Scientist: The target is a carboxypeptidase regulatory-like domain-containing protein from Achromobacter: MRAALLAAPLLLGGCIPYPAYKTLQPQARATVVDEQSRPLADARVILITSSYPYGRERWRDARRSGEEGVASFENHSEWRAESLMIHGRTIFFWNWCVEKPGYATYRTLLTSSDDFDARPTITLTPGSSQTCDDPGASKDRPPKP

The starting antibody Fv is: VH: EVQLVESGGGLVQPGGSLRLSCAASGFTVSGNTMSWVRQAPGKGLEWVATISGSGGDTYYLDSVKGRFTISRDSSKNTLYLQMNSLRAEDTAVYYCAPLSPTSFHYWGQGTLVTVSS VL: DIQMTQSPSSLSASVGDRVTITCKASQNIGTKLAWYQQKPGKAPKTLIYLISSLFTGVPSRFSGSGSGTDFTLTISSLQPEDFATYFCLQTKSYPYTFGQGTKVEIK

Predicted structure:
């Protein structure tokens, strides 16, 4: 009992929430082109948001590329309550998935935000298109700007 | 359903050449940083080479610089390792893996390269 | 170059034991530390990345901790499928380097 009381204050210190400013979705702009660098319209461009702990997918935000091949995503950042417990911090990261009929689907596999390209030029290769949709993906809606 | 299939390994004499291939499915090699990692029989893991995602920058272990070339072919969704001037110490199982910035989450089955007289 | 030193090089343990493996970096690597499991004849499998984040499908008995230069992999209750060799990896700077491995064997 006495040793348990000495351990409890340390654990409680990690549970006190604090405000943190978090980027849930970065400002991003993908340009979709073919192998001749010509813009591809009407490609489905998906910005996938995942978070720690566990690296799980949180939501997807989708756009169709326009005549210039461009799909744009707005920044969403907000203050969030966070905890200092081992798994209480939320850390966001992002991935691209781009699909268009007649082209092989483009996918990234990033696990942190460090190397995320917010302004990629994405070249689609002719081939069979596979859906970006994942049956096990989260159905959470993306945050509004 | 990420899959990586290495091929092109085999027995080769010192000074010889081999080209390893890694066919990827479930993701795009040109959009991801891709690496080769090797493991000599009974030994630990050793990073060999990396080609960065969209930029295509290349990085090599010092002992293979000038002899090995990492490259990719986006139309075939395939990563390559051209190995020239092979030495006995290059004998290993070679794995390809995407570097998801801080770790290798997916690995192929490996392909064995044996450099021996 | 950043050297990664694992301790111990091998250990013997029984099912149900708590197992602790350490990895020391020769210089600060921030959060860029991962742990892998490898069974004989198989490719490595990711257990943990960013020091403490469990990869998808990894059982919760695995945990990672540490900071800067000193890192620990813990298996809270060893299971029969956990007898394997474990490696740490730093990805702070090229060349990327693995620890030498820790073999966990049946006692």
């Amino acid at each position: 009992m006495r040793a348990a009381l000495l351990a409890a204050p340390l654990l409680l210190g990690g549970c006190i929430p604090y405000p943190a400013y978090k980027t849930l979705q970065p400002q991003a702009r993908a340009t979709v082109v073919d192998e001749q660098s010509r813009p591809l319209a009407d490609a489905r461009v998906i910005l996938i948001t995942s978070s720690y702990p566990y690296g799980r997918e949180r939501w997807r935000d989708a756009r169709r590329s326009g005549e210039e091949g461009v799909a744009s995503f707005e920044n969403h950042s907000e203050w969030r309550a966070e905890s200092l417990m081992i798994h209480g911090r939320t850390i966001f990261f992002w991935n691209w998935c781009v699909e268009k009929p007649g082209y092989a689907t483009y996918r990234t596999l990033l696990t942190s935000s460090d190397d995320f390209d917010a302004r990629p030029t994405i070249t689609l290769t002719p081939g069979s298109s596979q859906t970006c949709d994942d049956p096990g993906a989260s159905k959470d809606r993306p945050p509004k700007p | 359903e990420v899959q990586l299939v290495e091929s092109g390994g085999g027995l080769v004499q010192p000074g010889g050449s081999l080209r390893l291939s890694c066919a990827a499915s479930g993701f795009t090699v040109s959009g991801n940083t891709m690496s080769w990692v090797r493991q000599a029989p009974g030994k630990g893991l050793e990073w060999v080479a990396t080609i960065s995602g969209s930029g295509g920058d290349t990085y090599y272990l010092d002992s293979v610089k000038g002899r090995f070339t990492i490259s990719r072919d986006s139309s075939k969704n395939t990563l390559y390792l051209q190995m020239n001037s092979l030495r006995a110490e290059d004998t290993a199982v070679y794995y390809c893996a995407p570097l998801s910035p801080t770790s290798f989450h997916y690995w192929g089955q490996g392909t064995l390269v044996t450099v021996s007289s | 170059d950043i050297q990664m030193t694992q301790s111990p090089s091998s250990l013997s343990a029984s099912v149900g034991d708590r197992v602790t493996i350490t990895c020391k970096a020769s210089q600060n690597i921030g959060t860029k530390l991962a742990w892998y499991q490898q069974k004989p004849g198989k490719a490595p499998k990711t257990l943990i990345y960013l020091i403490s984040s469990l990869f998808t499908g990894v059982p919760s008995r695995f945990s990672g901790s540490g900071s800067g230069t000193d890192f620990t992999l813990t298996i809270s209750s060893l299971q029969p499928e956990d007898f394997a060799t474990y490696f740490c990896l730093q990805t702070k700077s090229y060349p990327y380097t693995f620890g030498q491995g820790t073999k966990v064997e049946i006692k």

Colleague: All structures and binding changes here come from a computational model that assesses predicted interfaces, not from measurement.

Scientist: Numbering sequentially along each chain, what does light L50V do?

Colleague: Light L50, in CDR-L2, only grazes target S112. Valine is predicted to diminish binding greatly, so the starting design remains our template. The mutant cannot be placed reliably on the target. A shorter side chain may fill this space less well, though so faint a contact hardly explains the loss.

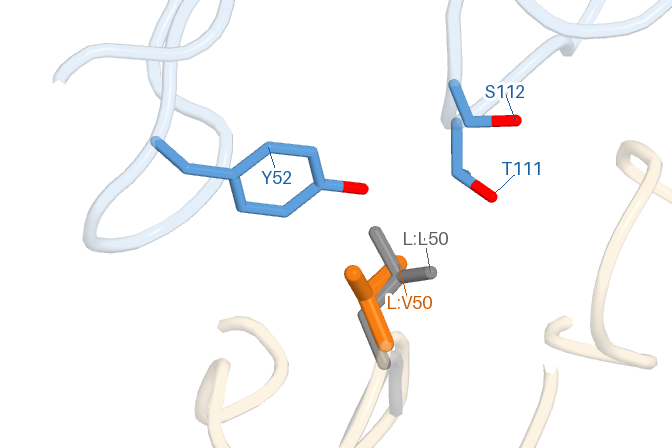
Light L50V is shown with target Y52, T111 and S112, with the old side chain gray, the new one orange and the target's residues blue. Here and below, any dashes link polar atoms that lie close in one sampled model; the discussion ignores those that don't recur across predictions.

Scientist: What about heavy P101T + light Y49Q?

Colleague: Heavy P101, in CDR-H3, rests against target D115, while light Y49, in the framework, contacts and hydrogen-bonds to target Y52. The pair is predicted to boost binding and becomes the template.

Heavy T101 lies against target D114 and D115, hydrogen-bonding to the first and, through its backbone, to the second. Light Q49 keeps the bond to target Y52 and adds bonds to target T111. Nearby, heavy S100 trades its backbone-mediated bonds for a side-chain bond to target T111, and light L54 pairs backbones with target Y54. Threonine offers a hydroxyl and a backbone NH that proline lacks, which plausibly suits the aspartates, but either substitution could carry the gain.

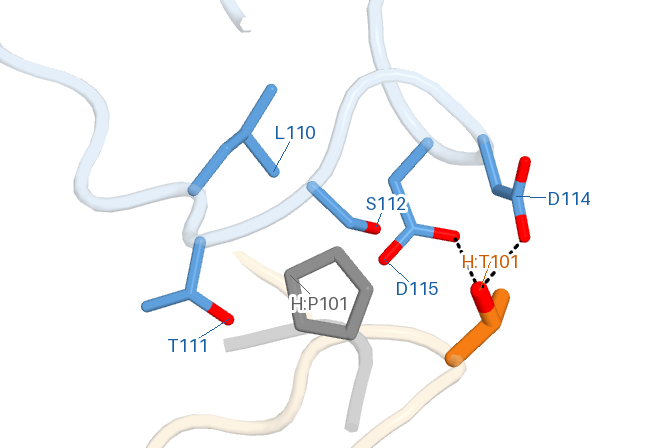
Heavy P101T is shown with target L110, T111, S112, D114 and D115.

Scientist: How does heavy S100K + T102Q fare?

Colleague: Both are in CDR-H3, where S100 hydrogen-bonds to target T111 and T102 brushes target S112. By the model, this mutant is far less likely to bind, and the template stays. No dependable arrangement emerges. Two longer side chains may crowd the loop, but their effects cannot be separated.

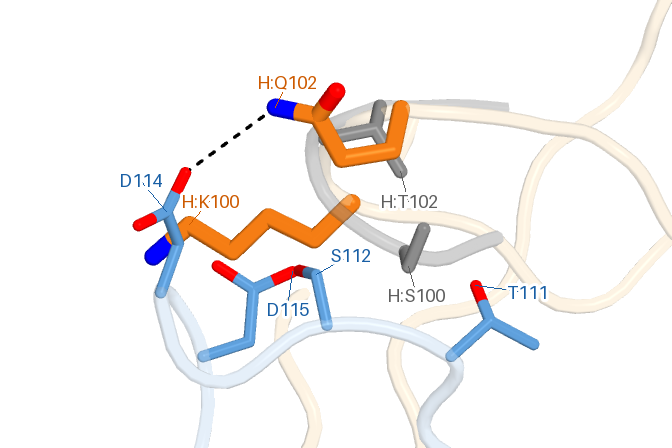
Heavy S100K + T102Q is shown with target T111, S112, D114 and D115.

Scientist: And heavy G31M + light Q49Y?

Colleague: Heavy G31, in CDR-H1, lightly contacts target Y106 and T108, and light Q49 bonds to target Y52 and T111. Predicted binding diminishes sharply, so neither substitution is kept. The complex is too uncertain to read. Methionine may need room that glycine does not, and restoring tyrosine may forfeit the bonds to target T111.

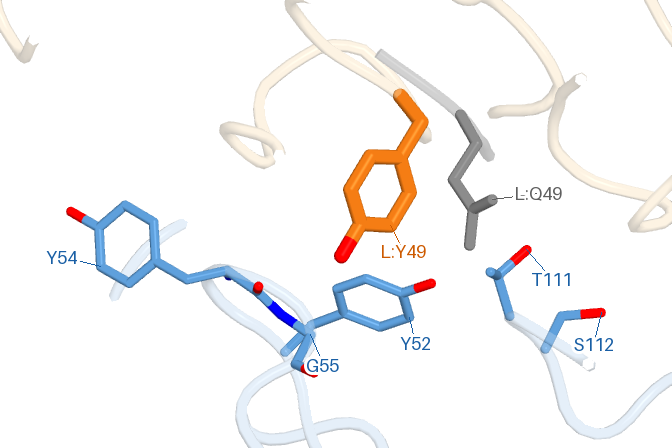
Light Q49Y is shown with target Y52, Y54, G55, T111 and S112.

Scientist: What happens with heavy T101Y + light Q49Y?

Colleague: Heavy T101 engages target D114 and D115, while light Q49 bridges target Y52 and T111. The model finds this mutant much less likely to bind than the template, which stands. It has no trustworthy placement. Two bulky rings could disrupt both sets of hydrogen bonds.

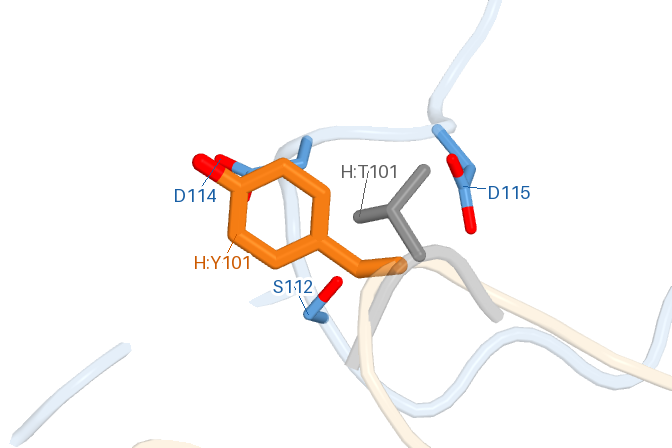
Heavy T101Y, laid onto the template's pose, is shown with target S112, D114 and D115.

Scientist: What does heavy N32R + light F55W do?

Colleague: Heavy N32, in CDR-H1, hydrogen-bonds to the backbone of target R107 and L109 and nestles against T108. Light F55, in CDR-L2, leans on target T111. The pair is predicted to diminish binding severely and is dropped. Its contacts are unresolved, but asparagine's short amide seems suited to bonding with nearby backbone, where arginine may overreach. The larger tryptophan could also contribute.

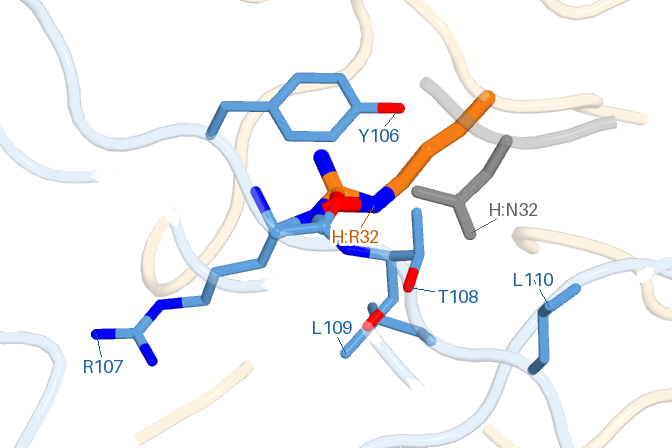
Heavy N32R is shown with target Y106, R107, T108, L109 and L110.

Scientist: How about heavy T28V + Y106M?

Colleague: Heavy T28, in CDR-H1, bonds to the backbone of target T105 and R107 and lies against target Y106. The heavy chain's own Y106, in CDR-H3, contacts target L109. Binding becomes far less likely, by the model, so the template holds. There is no reliable structure to inspect. Valine has threonine's shape without its hydroxyl, so lost hydrogen bonding is one possible cause, and losing the ring beside target L109 is another.

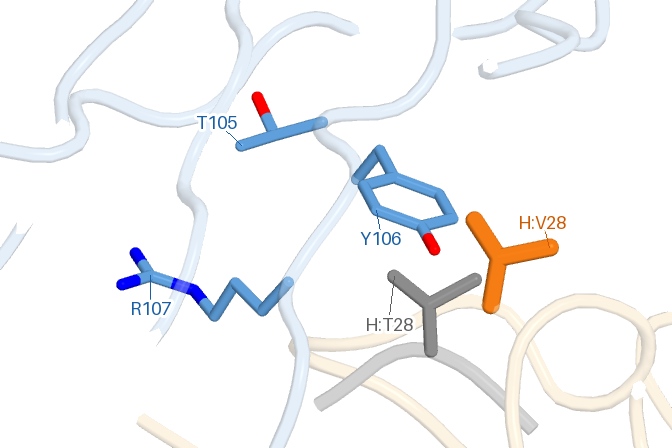
Heavy T28V is shown with target T105, Y106 and R107.

Scientist: And heavy G26P + T28L?

Colleague: Heavy G26, also in CDR-H1, skims target R107, and heavy T28 makes those backbone bonds. These substitutions are predicted to diminish binding greatly and are not carried forward. The model settles on no convincing complex. Leucine also lacks a hydroxyl, and proline may restrict a loop that glycine leaves flexible.

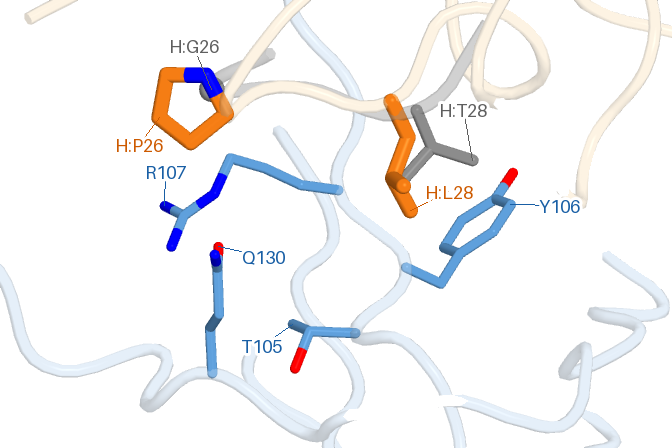
Heavy G26P + T28L, laid onto the template's pose, is shown with target T105, Y106, R107 and Q130.

Scientist: What comes of heavy H105E + light Q49Y?

Colleague: Heavy H105, in CDR-H3, sits against target T111, to which light Q49 also bonds. This mutant is much less likely to bind, by the model, leaving the template unchanged. Its placement is uncertain, but both changes could disturb the fit around target T111. Each mutant restoring light Y49 fares badly, which suggests glutamine matters here, although another substitution always accompanies it.

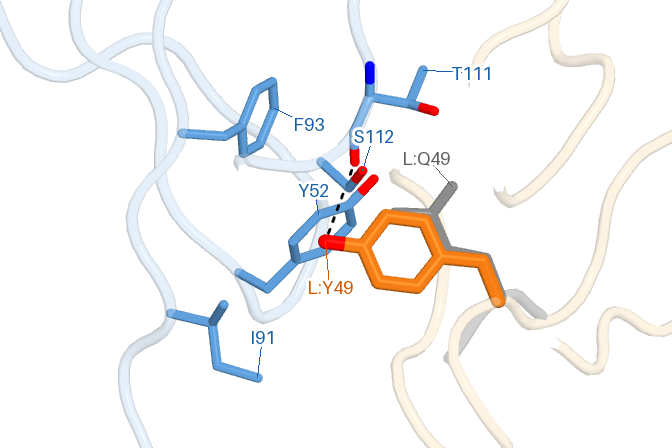
Light Q49Y is shown with target Y52, I91, F93, T111 and S112.

Scientist: What about heavy N32Y + Y106W?

Colleague: Heavy N32 bonds to the backbone of target R107 and L109, and heavy Y106 touches that same leucine. Predicted binding diminishes steeply, and the template stays. No credible arrangement appears. Larger rings may crowd target L109, and tyrosine, like arginine, probably cannot reproduce asparagine's close bonds.

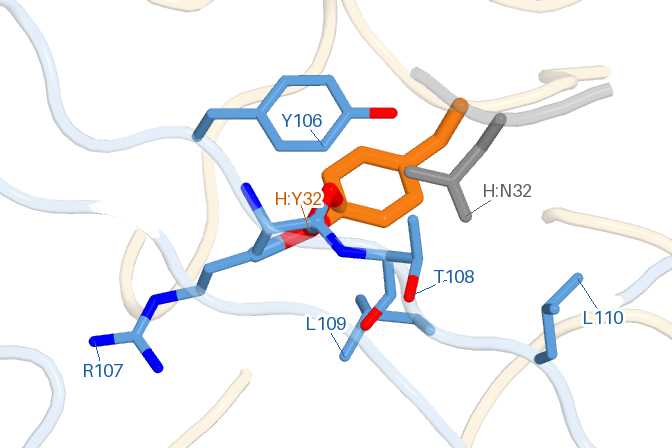
Heavy N32Y is shown with target Y106, R107, T108, L109 and L110.

Scientist: How does heavy S100K + light L50I fare?

Colleague: Heavy S100 hydrogen-bonds to target T111, and light L50 just reaches target S112. By the model, this mutant is more likely to bind, and it becomes the template.

The antibody shifts on the target. Heavy K100 forms a salt bridge with target D115 and pairs backbones with target T111, while light I50 settles against target Y52. Heavy T101 gives up its bond to target D115 and meets target L109, whose backbone now bonds to that of heavy T102. Heavy S54 reaches target D117, while heavy V2 and N32 lose their packing against target L109. The charge pairing and new packing plausibly help. Since heavy S100K fares badly alongside T102Q, its value seems to depend on the residues around it.

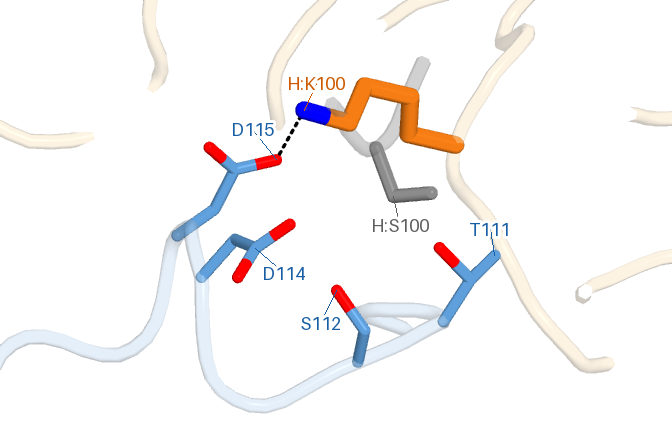
Heavy S100K is shown with target T111, S112, D114 and D115.

Scientist: What does heavy G26R + S103N do?

Colleague: Heavy G26 grazes target R107 and L109, and heavy S103, in CDR-H3, rests against target L109. The pair is predicted to diminish binding greatly and is set aside. Heavy N103 hydrogen-bonds to target Y54 instead of contacting the leucine, and heavy R26 only brushes target R107. The lost packing or the neighboring positive charges might be responsible.

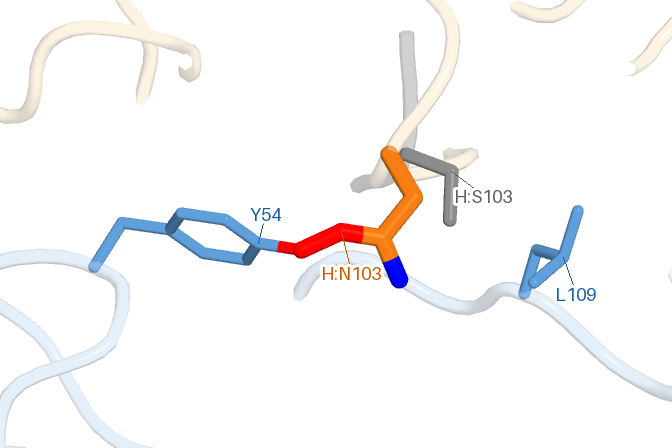
Heavy S103N is shown with target Y54 and L109.

Scientist: And heavy T101I?

Colleague: In this template, heavy T101 lies against target L109. Isoleucine is predicted to boost binding, and this mutant becomes the template. Heavy I101 keeps the same partner. With the position now facing a leucine rather than the aspartates, a fully nonpolar, still beta-branched side chain probably fits better. Here the gain belongs to a single substitution.

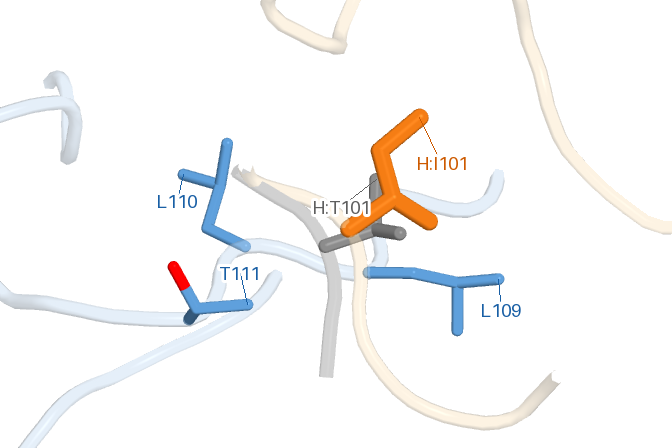
Heavy T101I is shown with target L109, L110 and T111.

Scientist: What happens with heavy K100E?

Colleague: Heavy K100 makes the salt bridge to target D115 and pairs backbones with target T111. With glutamate, the model makes binding far less likely, so lysine stays. Heavy E100 retains a backbone bond to target T111 but puts a negative charge near target D115. Attraction presumably turns into repulsion.

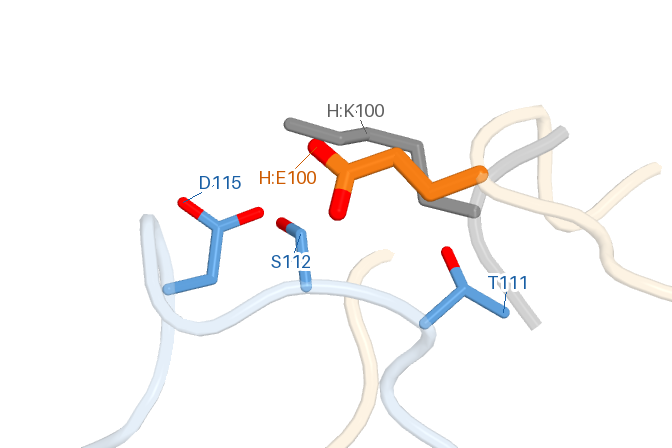
Heavy K100E is shown with target T111, S112 and D115.

Scientist: How about heavy S30Y + light S53L?

Colleague: Heavy S30, in CDR-H1, has a glancing contact with target Y106, and light S53, in CDR-L2, sits against target Y52. Predicted binding diminishes sharply, and the template holds. Heavy Y30 merely skims target Y106 and T121, while light L53 still meets target Y52. These contacts do not explain the loss.

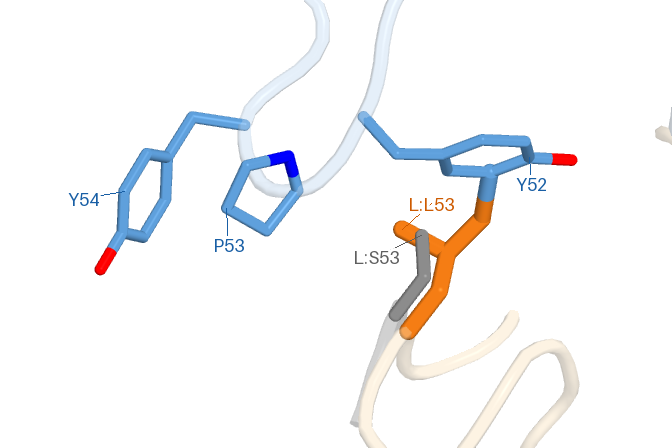
Light S53L is shown with target Y52, P53 and Y54.

Scientist: Which design comes out best overall?

Colleague: The one carrying heavy S100K + P101I and light Y49Q + L50I. By the model, it is far more likely to bind than the starting design, though confidence in its interface is only moderate. Its sequence is: VH: EVQLVESGGGLVQPGGSLRLSCAASGFTVSGNTMSWVRQAPGKGLEWVATISGSGGDTYYLDSVKGRFTISRDSSKNTLYLQMNSLRAEDTAVYYCAPLKITSFHYWGQGTLVTVSS VL: DIQMTQSPSSLSASVGDRVTITCKASQNIGTKLAWYQQKPGKAPKTLIQIISSLFTGVPSRFSGSGSGTDFTLTISSLQPEDFATYFCLQTKSYPYTFGQGTKVEIK

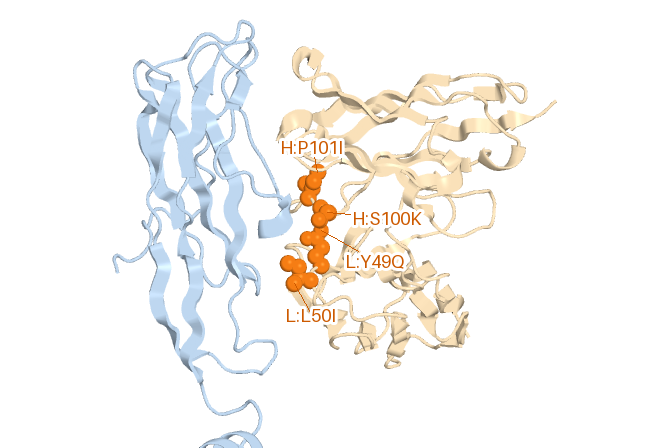
The whole final complex is shown with the target pale blue, the binder pale orange and the side chains that differ from the start as orange spheres.

Scientist: So what does this target want from a binder?

Colleague: The predictions favor hydrogen bonds along the target's backbone from R107 to T111, supplied by short polar residues at heavy T28, N32 and T102 and by the backbone of heavy K100. They favor nonpolar cover for target L109 from heavy F27 and I101, and positive charges facing the aspartates, with heavy K100 at target D115 and light K32 at target D114. Light I50 and S53 sit against target Y52, and heavy S54 bonds to target D117. Glutamine seems preferable at light 49, though its direct contacts belong to the earlier arrangement.

The clearest thing to avoid is a negative charge at heavy 100, and valine at light 50 is also disfavored in the starting design. Replacing heavy T28 or N32, or enlarging small residues at the rim, looks costly too, but that evidence comes only from paired substitutions.